# Designing a nanobody against ribosomal protein uL4

The starting design is a 112-residue nanobody that takes up no reliable position on its target, large ribosomal subunit protein uL4 from an Acidobacteriota bacterium.

Target sequence: MKIEMKNWTNKIVGEIDVPESVFAREVNEHLVWEVVRAYLASCRRGTHKTKERGEVAGTGAKPWKQKHTGRARAGHRRSPLWRSGGIVHGPRPRSYVMKVNKKARRAALRGVLSQRLAEGRILVLDTMELDGPKTKDFMKQLETLGIQGEKVLLVDGIENINLDLASRNRPELKMIDARSLNTYEVLNHRWIVATEGSVRSLVEVLS

Starting nanobody: EVQLVESGGGLVQAGGSLRLSCVASGIDYNSFFMAWYRQPPGNERDWVATIFMRIIKYADSVKGRFTVSRDNAKNTLYLQMNSLEPEDTATYYCWDYLKEIWGQGTLVTVSS

Predicted complex (target, then binder):
């Protein structure tokens, strides 16, 4: 199947051929539920550093690393009951030990990517290179694409320093590389904007 | 930045109904993974219901009486409470699993 490829000026500049086995799958909502629950449980149980760096690309909005509590881990308060109530962790209908194998994670990711594509919410760009790191200039680029102000997951390589710097100050934006893309992040964003190279990498990983 | 605000609580007689709302404020808030909790007077917060995409799960004590729904255009999560009992008296909170934030709560009092 084919996906249109655009440039920063919102013009069609080509197309990319992708397998239906990756981008035309039905969503298994129960599987997606299990994958997301396991991911969130792992973030809460033993990876407080993941919340500091992984959930907010700019790192500036990480509540549990806040300086005032003196704790770099889950000791930080998030609500009036976060320390005293078990409710802070929310319901877990299954045990804390959740195992989801790689095949299940990939199947869930194929499904949610396919859903975003079917909704018309995947935008493929030939490049996401920016002239500089200024957030104001980057927001103009998003406006030209018609997605300024929306929750956007930006998929490009780690070498795109300008994109990282330009996007990290905005809570609605997150930059991630193709190898780190996961079901949670796809669901947490309304739009996916990916380079041609990132899409090809996703096809390799998910085939 | 993002806040959750519950409303719709009040005093109602046993057998009555109420509809609670939880409005999320913030730019382009995505609320696909949320819950309702309640805190009876002098007790801990108890789980009521969770919504994940189109999947909704309920605590046994509220099944068949409570219904969760969501209006994505308004960033609003609803809890329709029917056949209310005095044991349903509590402050009701919404919870967002992704943002890890609580609302301020809305008090529901069910009189006999």
């Amino acid at each position: 199947m084919k996906i249109e490829m655009k440039n920063w000026t919102n013009k069609i500049v080509g197309e990319i051929d992708v397998p239906e086995s990756v981008f035309a799958r039905e969503v298994n909502e129960h599987l997606v539920w299990e994958v997301v629950r396991a991911y969130l449980a792992s973030c809460r149980r033993g990876t407080h550093k993941t919340k500091e760096r992984g959930e907010v690309a700019g790192t500036g909005a990480k509540p549990w690393k806040q300086k005032h509590t003196g704790r770099a881990r889950a000791g930080h308060r998030r609500s009036p009951l976060w320390r005293s109530g078990g409710i802070v962790h929310g319901p877990r209908p299954r045990s804390y030990v959740m195992k989801v194998n790689k095949k299940a994670r990939r199947a869930a990711l194929r499904g949610v990517l396919s859903q975003r594509l079917a909704e018309g919410r995947i935008l493929v760009l030939d490049t996401m290179e920016l002239d500089g790191p200024k957030t104001k200039d980057f927001m103009k680029q998003l406006e030209t694409l018609g997605i300024q102000g929306e929750k956007v997951l930006l998929v490009d390589g780690i070498e795109n320093i300008n994109l990282d710097l330009a996007s990290r100050n905005r809570p609605e934006l997150k930059m991630i590389d193709a190898r780190s893309l996961n079901t949670y992040e796809v669901l947490n964003h309304r739009w996916i904007v990916a380079t041609e190279g990132s899409v090809r990498s996703l096809v390799e990983v998910l085939s | 930045e993002v806040q959750l605000v519950e409303s719709g609580g009040g005093l109602v007689q046993a057998g009555g109904s109420l509809r609670l709302s939880c409005v999320a404020s913030g730019i382009d808030y995505n609320s696909f993974f949320m819950a309702w909790y309640r805190q009876p007077p002098g007790n801990e917060r108890d789980w009521v219901a969770t919504i994940f995409m189109r999947i909704i799960k309920y605590a046994d004590s509220v099944k068949g009486r409570f219904t969760v729904s969501r209006d994505n255009a308004k960033n609003t999560l609803y809890l329709q409470m029917n056949s209310l009992e005095p044991e349903d008296t509590a402050t009701y909170y919404c919870w967002d699993y992704l943002k890890e934030i609580w609302g301020q709560g809305t008090l529901v009092t069910v009189s006999s």

Every structure, gain, loss and tie described here is computed, not measured. Residues are numbered sequentially along each chain, not by an antibody scheme. Each step is compared with the baseline, the best design so far.

## Step 1

Neither binder residue Lys57 (CDR2) nor Leu98 (CDR3) has dependable contacts yet. What happens with glutamate in place of Lys57 and serine in place of Leu98?

Result: The predicted gain is large, and both substitutions enter the baseline. Glu57 hydrogen-bonds to the target's Trp33 and His89 and rests against the latter, while Ser98 hydrogen-bonds to target Asn188. These bonds may help settle the pose, but neither substitution can be credited alone.

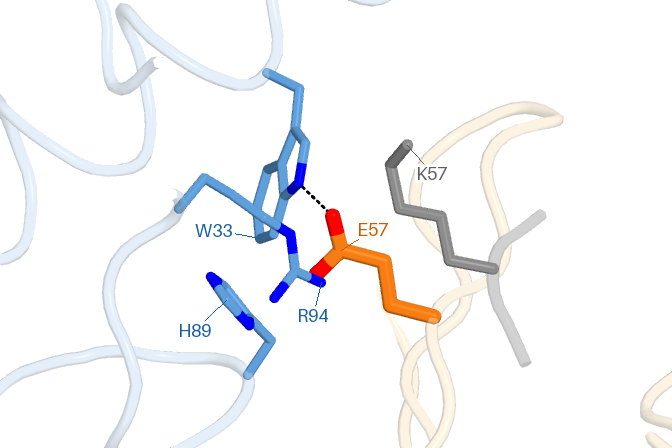
Glutamate replacing Lys57, with the old side chain gray, the new one orange, and target Trp33, His89 and Arg94 blue. Here and below, any dashes link polar atoms that lie close in one sampled model; some don't hold up in repeat predictions, and the text doesn't count them.

## Step 2

The binder's Phe32 (CDR1) lies against target Tyr184, Leu187 and Asn188. How does serine fare in its place?

Result: It comes out far behind in the prediction. The pose moves and Ser32 keeps no stable contact, probably being too small and polar for this patch.

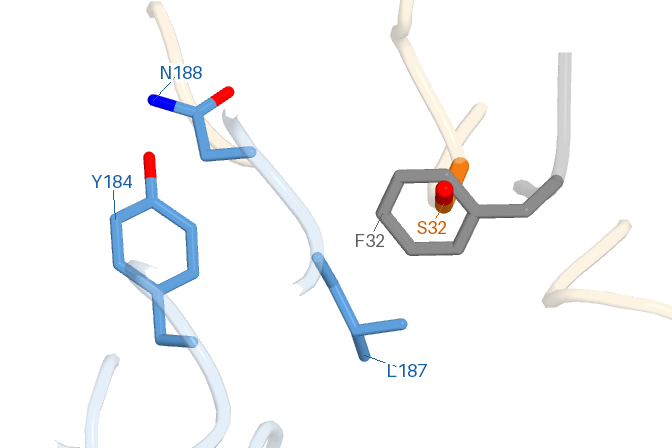
Serine replacing Phe32, near target Tyr184, Leu187 and Asn188.

## Step 3

Binder Ser31 (CDR1) has no lasting target contact. What does asparagine do in its place?

Result: The predicted effect is neutral, so Ser31 stays. The pose shifts, but Asn31 finds no partner either, which may explain the tie.

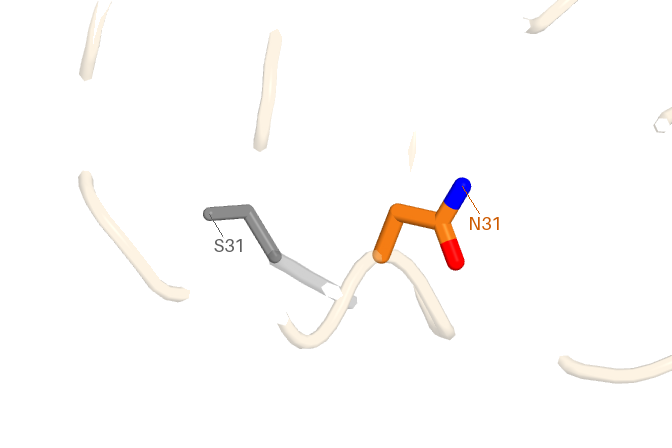
Asparagine replacing Ser31, with no target residue close enough to draw.

## Step 4

Binder Met53 (CDR2) touches target Glu29, Val32 and Leu187. What follows from arginine in its place?

Result: The prediction is about level, and Met53 remains. Arg53 still meets Leu187, forms a salt bridge with Glu29 and hydrogen-bonds to target Gln115. However, the shifted binder loses its Arg54–Glu29 salt bridge and Ser98–Asn188 hydrogen bond, so the changes plausibly cancel.

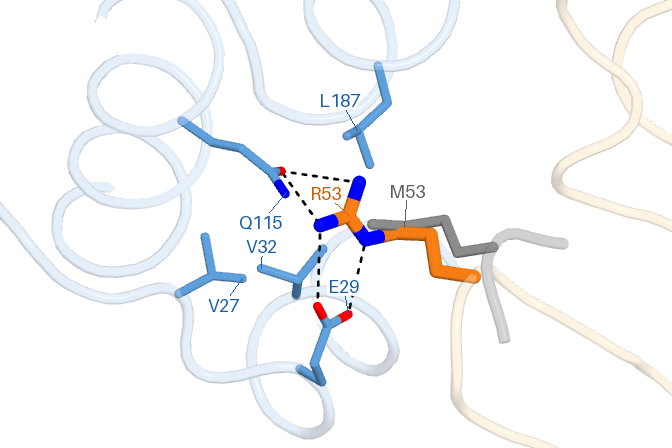
Arginine replacing Met53, among target Val27, Glu29, Val32, Gln115 and Leu187.

## Step 5

Binder Glu57 hydrogen-bonds to target Trp33 and His89. What is the effect of threonine in its place?

Result: The predicted effect is negative. The pose changes and Thr57 holds no steady contact, suggesting that it lacks the reach for glutamate's bonds.

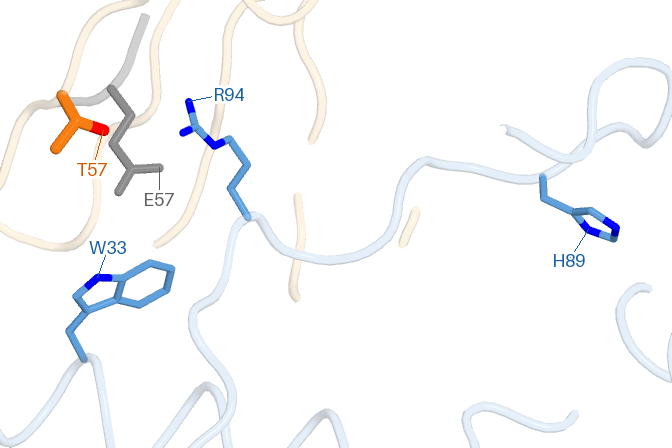
Threonine replacing Glu57, near target Trp33, His89 and Arg94.

## Step 6

Binder Phe52 (CDR2) nestles against target Val32, Trp33, Val36 and Leu187. How does valine compare in its place?

Result: There is a large predicted loss, and no trustworthy pose emerges. Valine is also hydrophobic, but probably too small to span these residues.

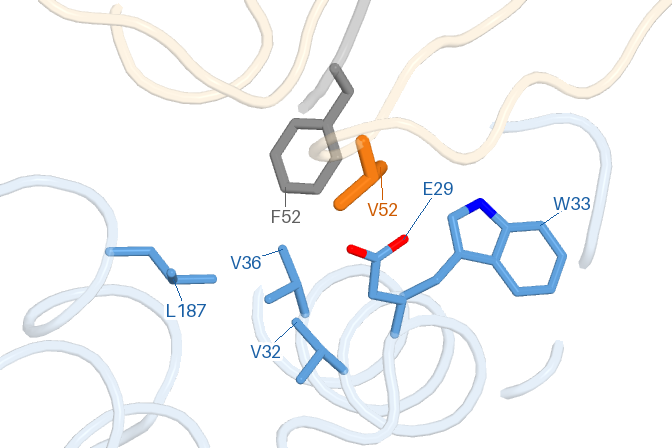
Valine replacing Phe52, beside target Glu29, Val32, Trp33, Val36 and Leu187.

## Step 7

Binder Thr50 (CDR2) rests on target His89. What about tryptophan in its place?

Result: The variant comes out behind in the prediction. Trp50 reaches target Trp33 and Pro93, but the binder moves and its Tyr29 leaves target Arg190. The bulky ring may force a poorer overall fit.

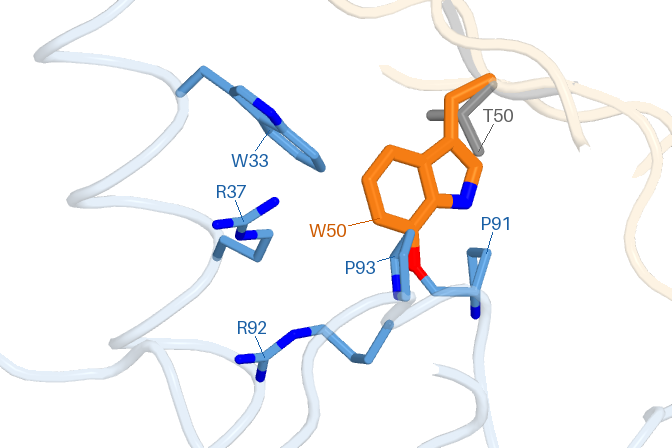
Tryptophan replacing Thr50 near target Trp33, Arg37, Pro91, Arg92 and Pro93, with the old binder overlaid on the new pose.

## Step 8

Binder Ile55 (CDR2) contacts target Glu29, His30 and Trp33. What happens with tyrosine in its place?

Result: The predicted effect is strongly negative. Tyr55 retains only Trp33, and the displaced binder loses Glu57's hydrogen bond to that residue. This spot seems to suit a compact, branched side chain.

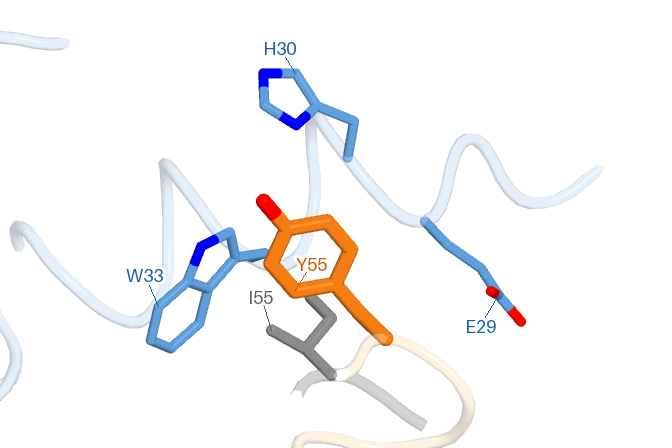
Tyrosine replacing Ile55, beside target Glu29, His30 and Trp33.

## Step 9

The binder's Tyr29 (CDR1) leans on target His189 and Arg190. How does phenylalanine do in its place?

Result: The prediction hardly changes, and Tyr29 is kept. Phe29 has no persistent contact, but in the shifted pose binder Glu57 gains a salt bridge with target Arg37, which may compensate.

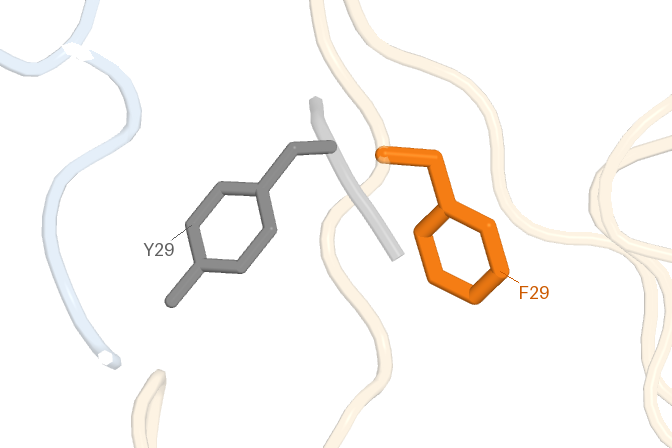
Phenylalanine replacing Tyr29, with the old binder overlaid on the new pose and no target residue within drawing range.

## Step 10

Binder Phe32 sits on target Tyr184, Leu187 and Asn188. What does leucine bring in its place?

Result: It brings a large predicted loss and an uncertain pose. Taken with serine, this suggests that the position needs the broad, flat ring, and that hydrophobicity alone is not enough.

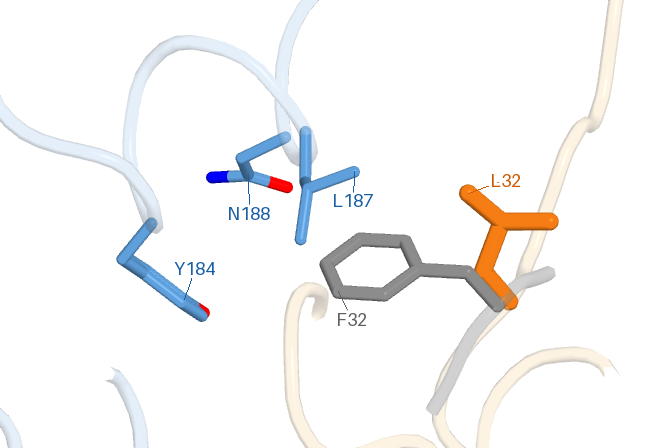
Leucine replacing Phe32 near target Tyr184, Leu187 and Asn188, with the variant overlaid on the baseline pose.

## Step 11

Binder Tyr97 (CDR3) only grazes target His89 and Tyr184. What follows from phenylalanine in its place?

Result: The predicted effect is positive, and Phe97 joins the baseline. The binder repositions, bringing this ring against target Val56 and Pro63, nonpolar neighbors that may favor losing the hydroxyl. Binder Asp28 gains a salt bridge with target Arg190 as Tyr29 leaves it, so the benefit need not be local.

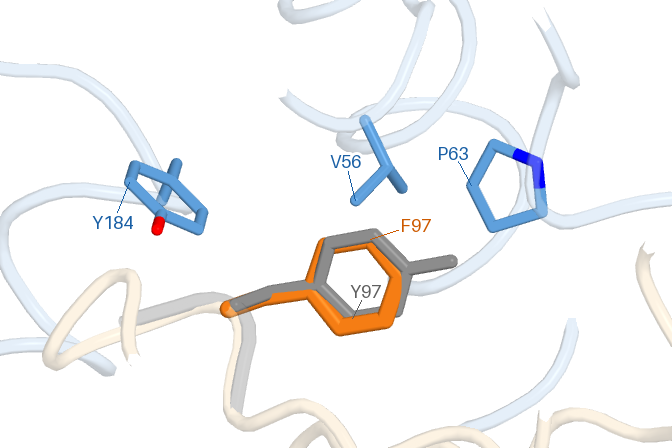
Phenylalanine replacing Tyr97 near target Val56, Pro63 and Tyr184, with the old binder overlaid on the new pose.

## Step 12

Binder Phe32 covers target Tyr184, Leu187 and Asn188, while Phe52 covers Val32, Trp33, Val36 and Leu187. What happens with glycine in place of Phe32 and arginine in place of Phe52?

Result: The pair falls far behind in the prediction, with no reliable pose. Removing both rings likely strips out much of the hydrophobic contact, though each substitution's share is unknown.

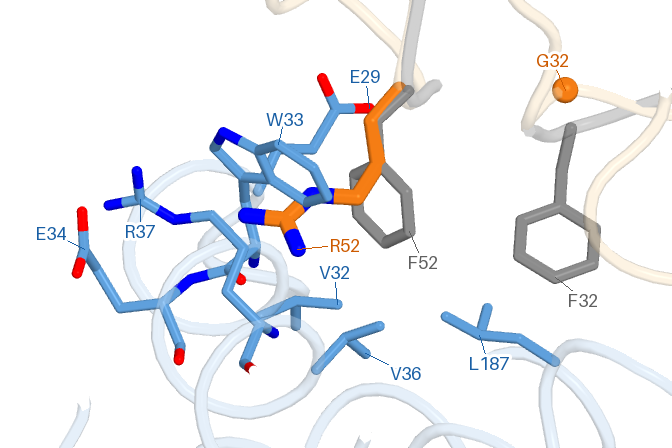
Arginine replacing Phe52 and glycine replacing Phe32, overlaid on the baseline pose, with target Glu29, Val32, Trp33, Glu34, Val36, Arg37 and Leu187.

## Step 13

Binder Glu57 now hydrogen-bonds to target Trp33, rests against it and forms a salt bridge with Arg37. How does aspartate fare in its place?

Result: The predicted loss is large. The pose moves and Asp57 has no stable partner. It keeps the charge but is one carbon shorter, so, as with threonine, reach appears to be the problem.

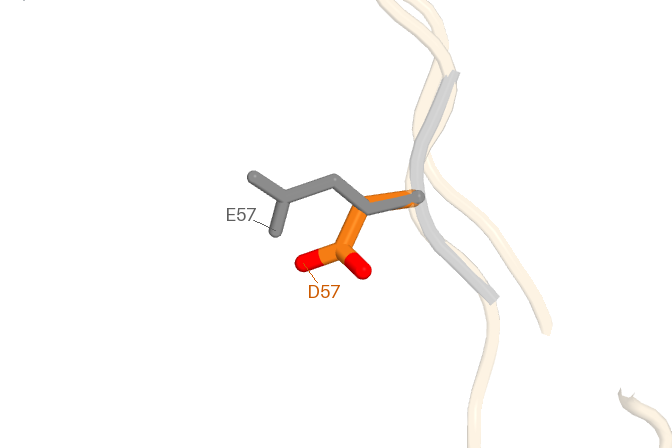
Aspartate replacing Glu57, with the old binder overlaid on the new pose and no target residue near enough to show.

## Step 14

Binder Arg54 (CDR2) lies against target Glu29 and forms a salt bridge with it. What is the effect of leucine in its place?

Result: Leucine comes out far behind in the prediction. It still touches Glu29 but cannot pair with its charge, which points to the salt bridge as the important interaction.

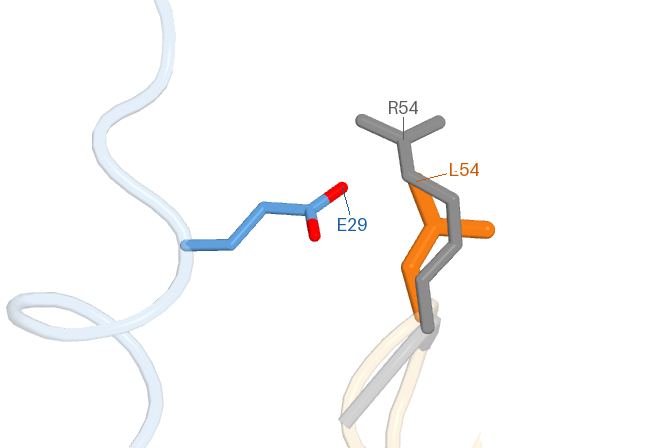
Leucine replacing Arg54, beside target Glu29.

## Step 15

Binder Phe32 still meets target Tyr184, Leu187 and Asn188. What about asparagine in its place?

Result: The predicted effect is strongly negative, and the pose becomes unreliable. Like serine and leucine, asparagine presumably cannot stand in for the aromatic surface.

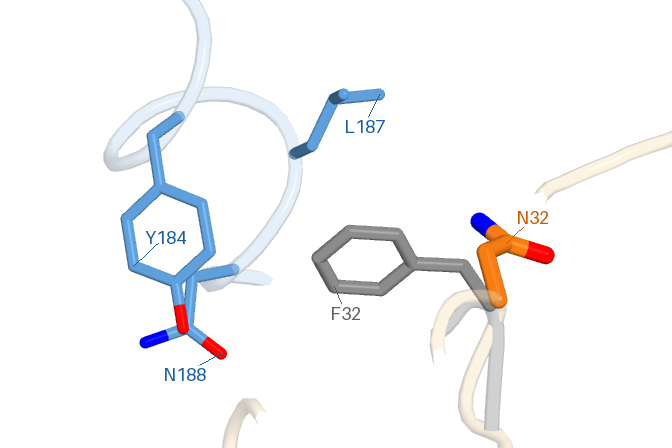
Asparagine replacing Phe32 near target Tyr184, Leu187 and Asn188, with the variant overlaid on the baseline pose.

## Step 16

Binder Ser98 hydrogen-bonds to target Lys151 and Asn188. How does phenylalanine compare in its place?

Result: It gives a predicted gain and enters the baseline. Phe98 settles onto target Tyr184, Leu187 and Asn188, while binder Phe32 keeps only Leu187 and binder Phe33 trades target Tyr184 for Val36. Covering this patch with the new ring apparently outweighs serine's hydrogen bonds.

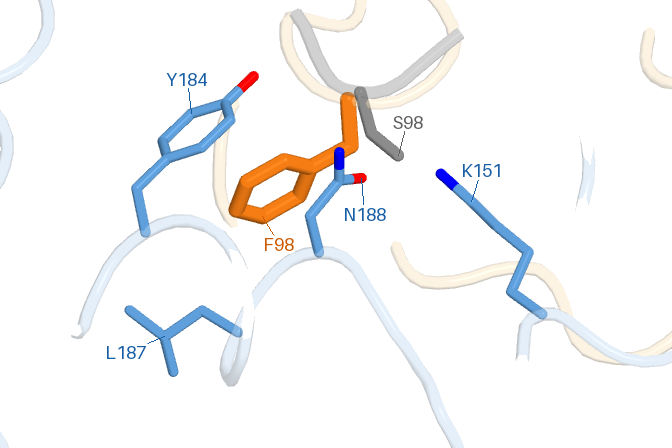
Phenylalanine replacing Ser98, among target Lys151, Tyr184, Leu187 and Asn188.

## The best design

The best design carries glutamate in place of Lys57 and phenylalanine in place of both Tyr97 and Leu98. It comes out far ahead of the start in the prediction, and its interface is modelled with confidence.

Final nanobody: EVQLVESGGGLVQAGGSLRLSCVASGIDYNSFFMAWYRQPPGNERDWVATIFMRIIEYADSVKGRFTVSRDNAKNTLYLQMNSLEPEDTATYYCWDFFKEIWGQGTLVTVSS

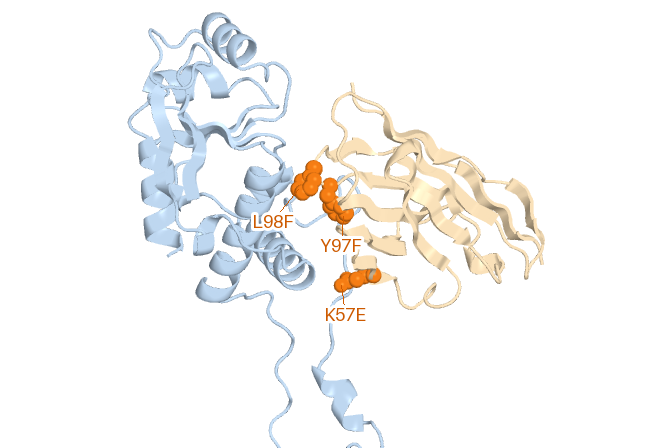
The final complex, with the target pale blue, the binder pale orange and side chains that differ from the start as orange spheres.

## What this target wants from a binder

The predictions favor aromatic rings against two helical stretches of the target. Binder Phe52 covers Val32, Trp33, Val36 and Leu187, and Phe32 also meets Leu187. Phe98 covers Tyr184, Leu187 and Asn188, while the untested Phe33 lies on Trp33, Val36 and Leu40. Phenylalanine is also preferred to tyrosine at binder position 97, although it has no steady contact in the final model.

Around these rings, the predictions favor long, complementary charges: binder Arg54 for target Glu29, and binder Glu57 for target Arg37 and Trp33. Binder Asp28 pairs with target Arg190 but sits near the like charge of Glu150. Compact side chains suit the binder's Thr50 and Ile55, both against target Trp33.

The changes to avoid, by these predictions, are removing the ring at binder position 32 or 52, shortening Glu57, taking the charge from Arg54, and putting bulky aromatics at 50 or 55.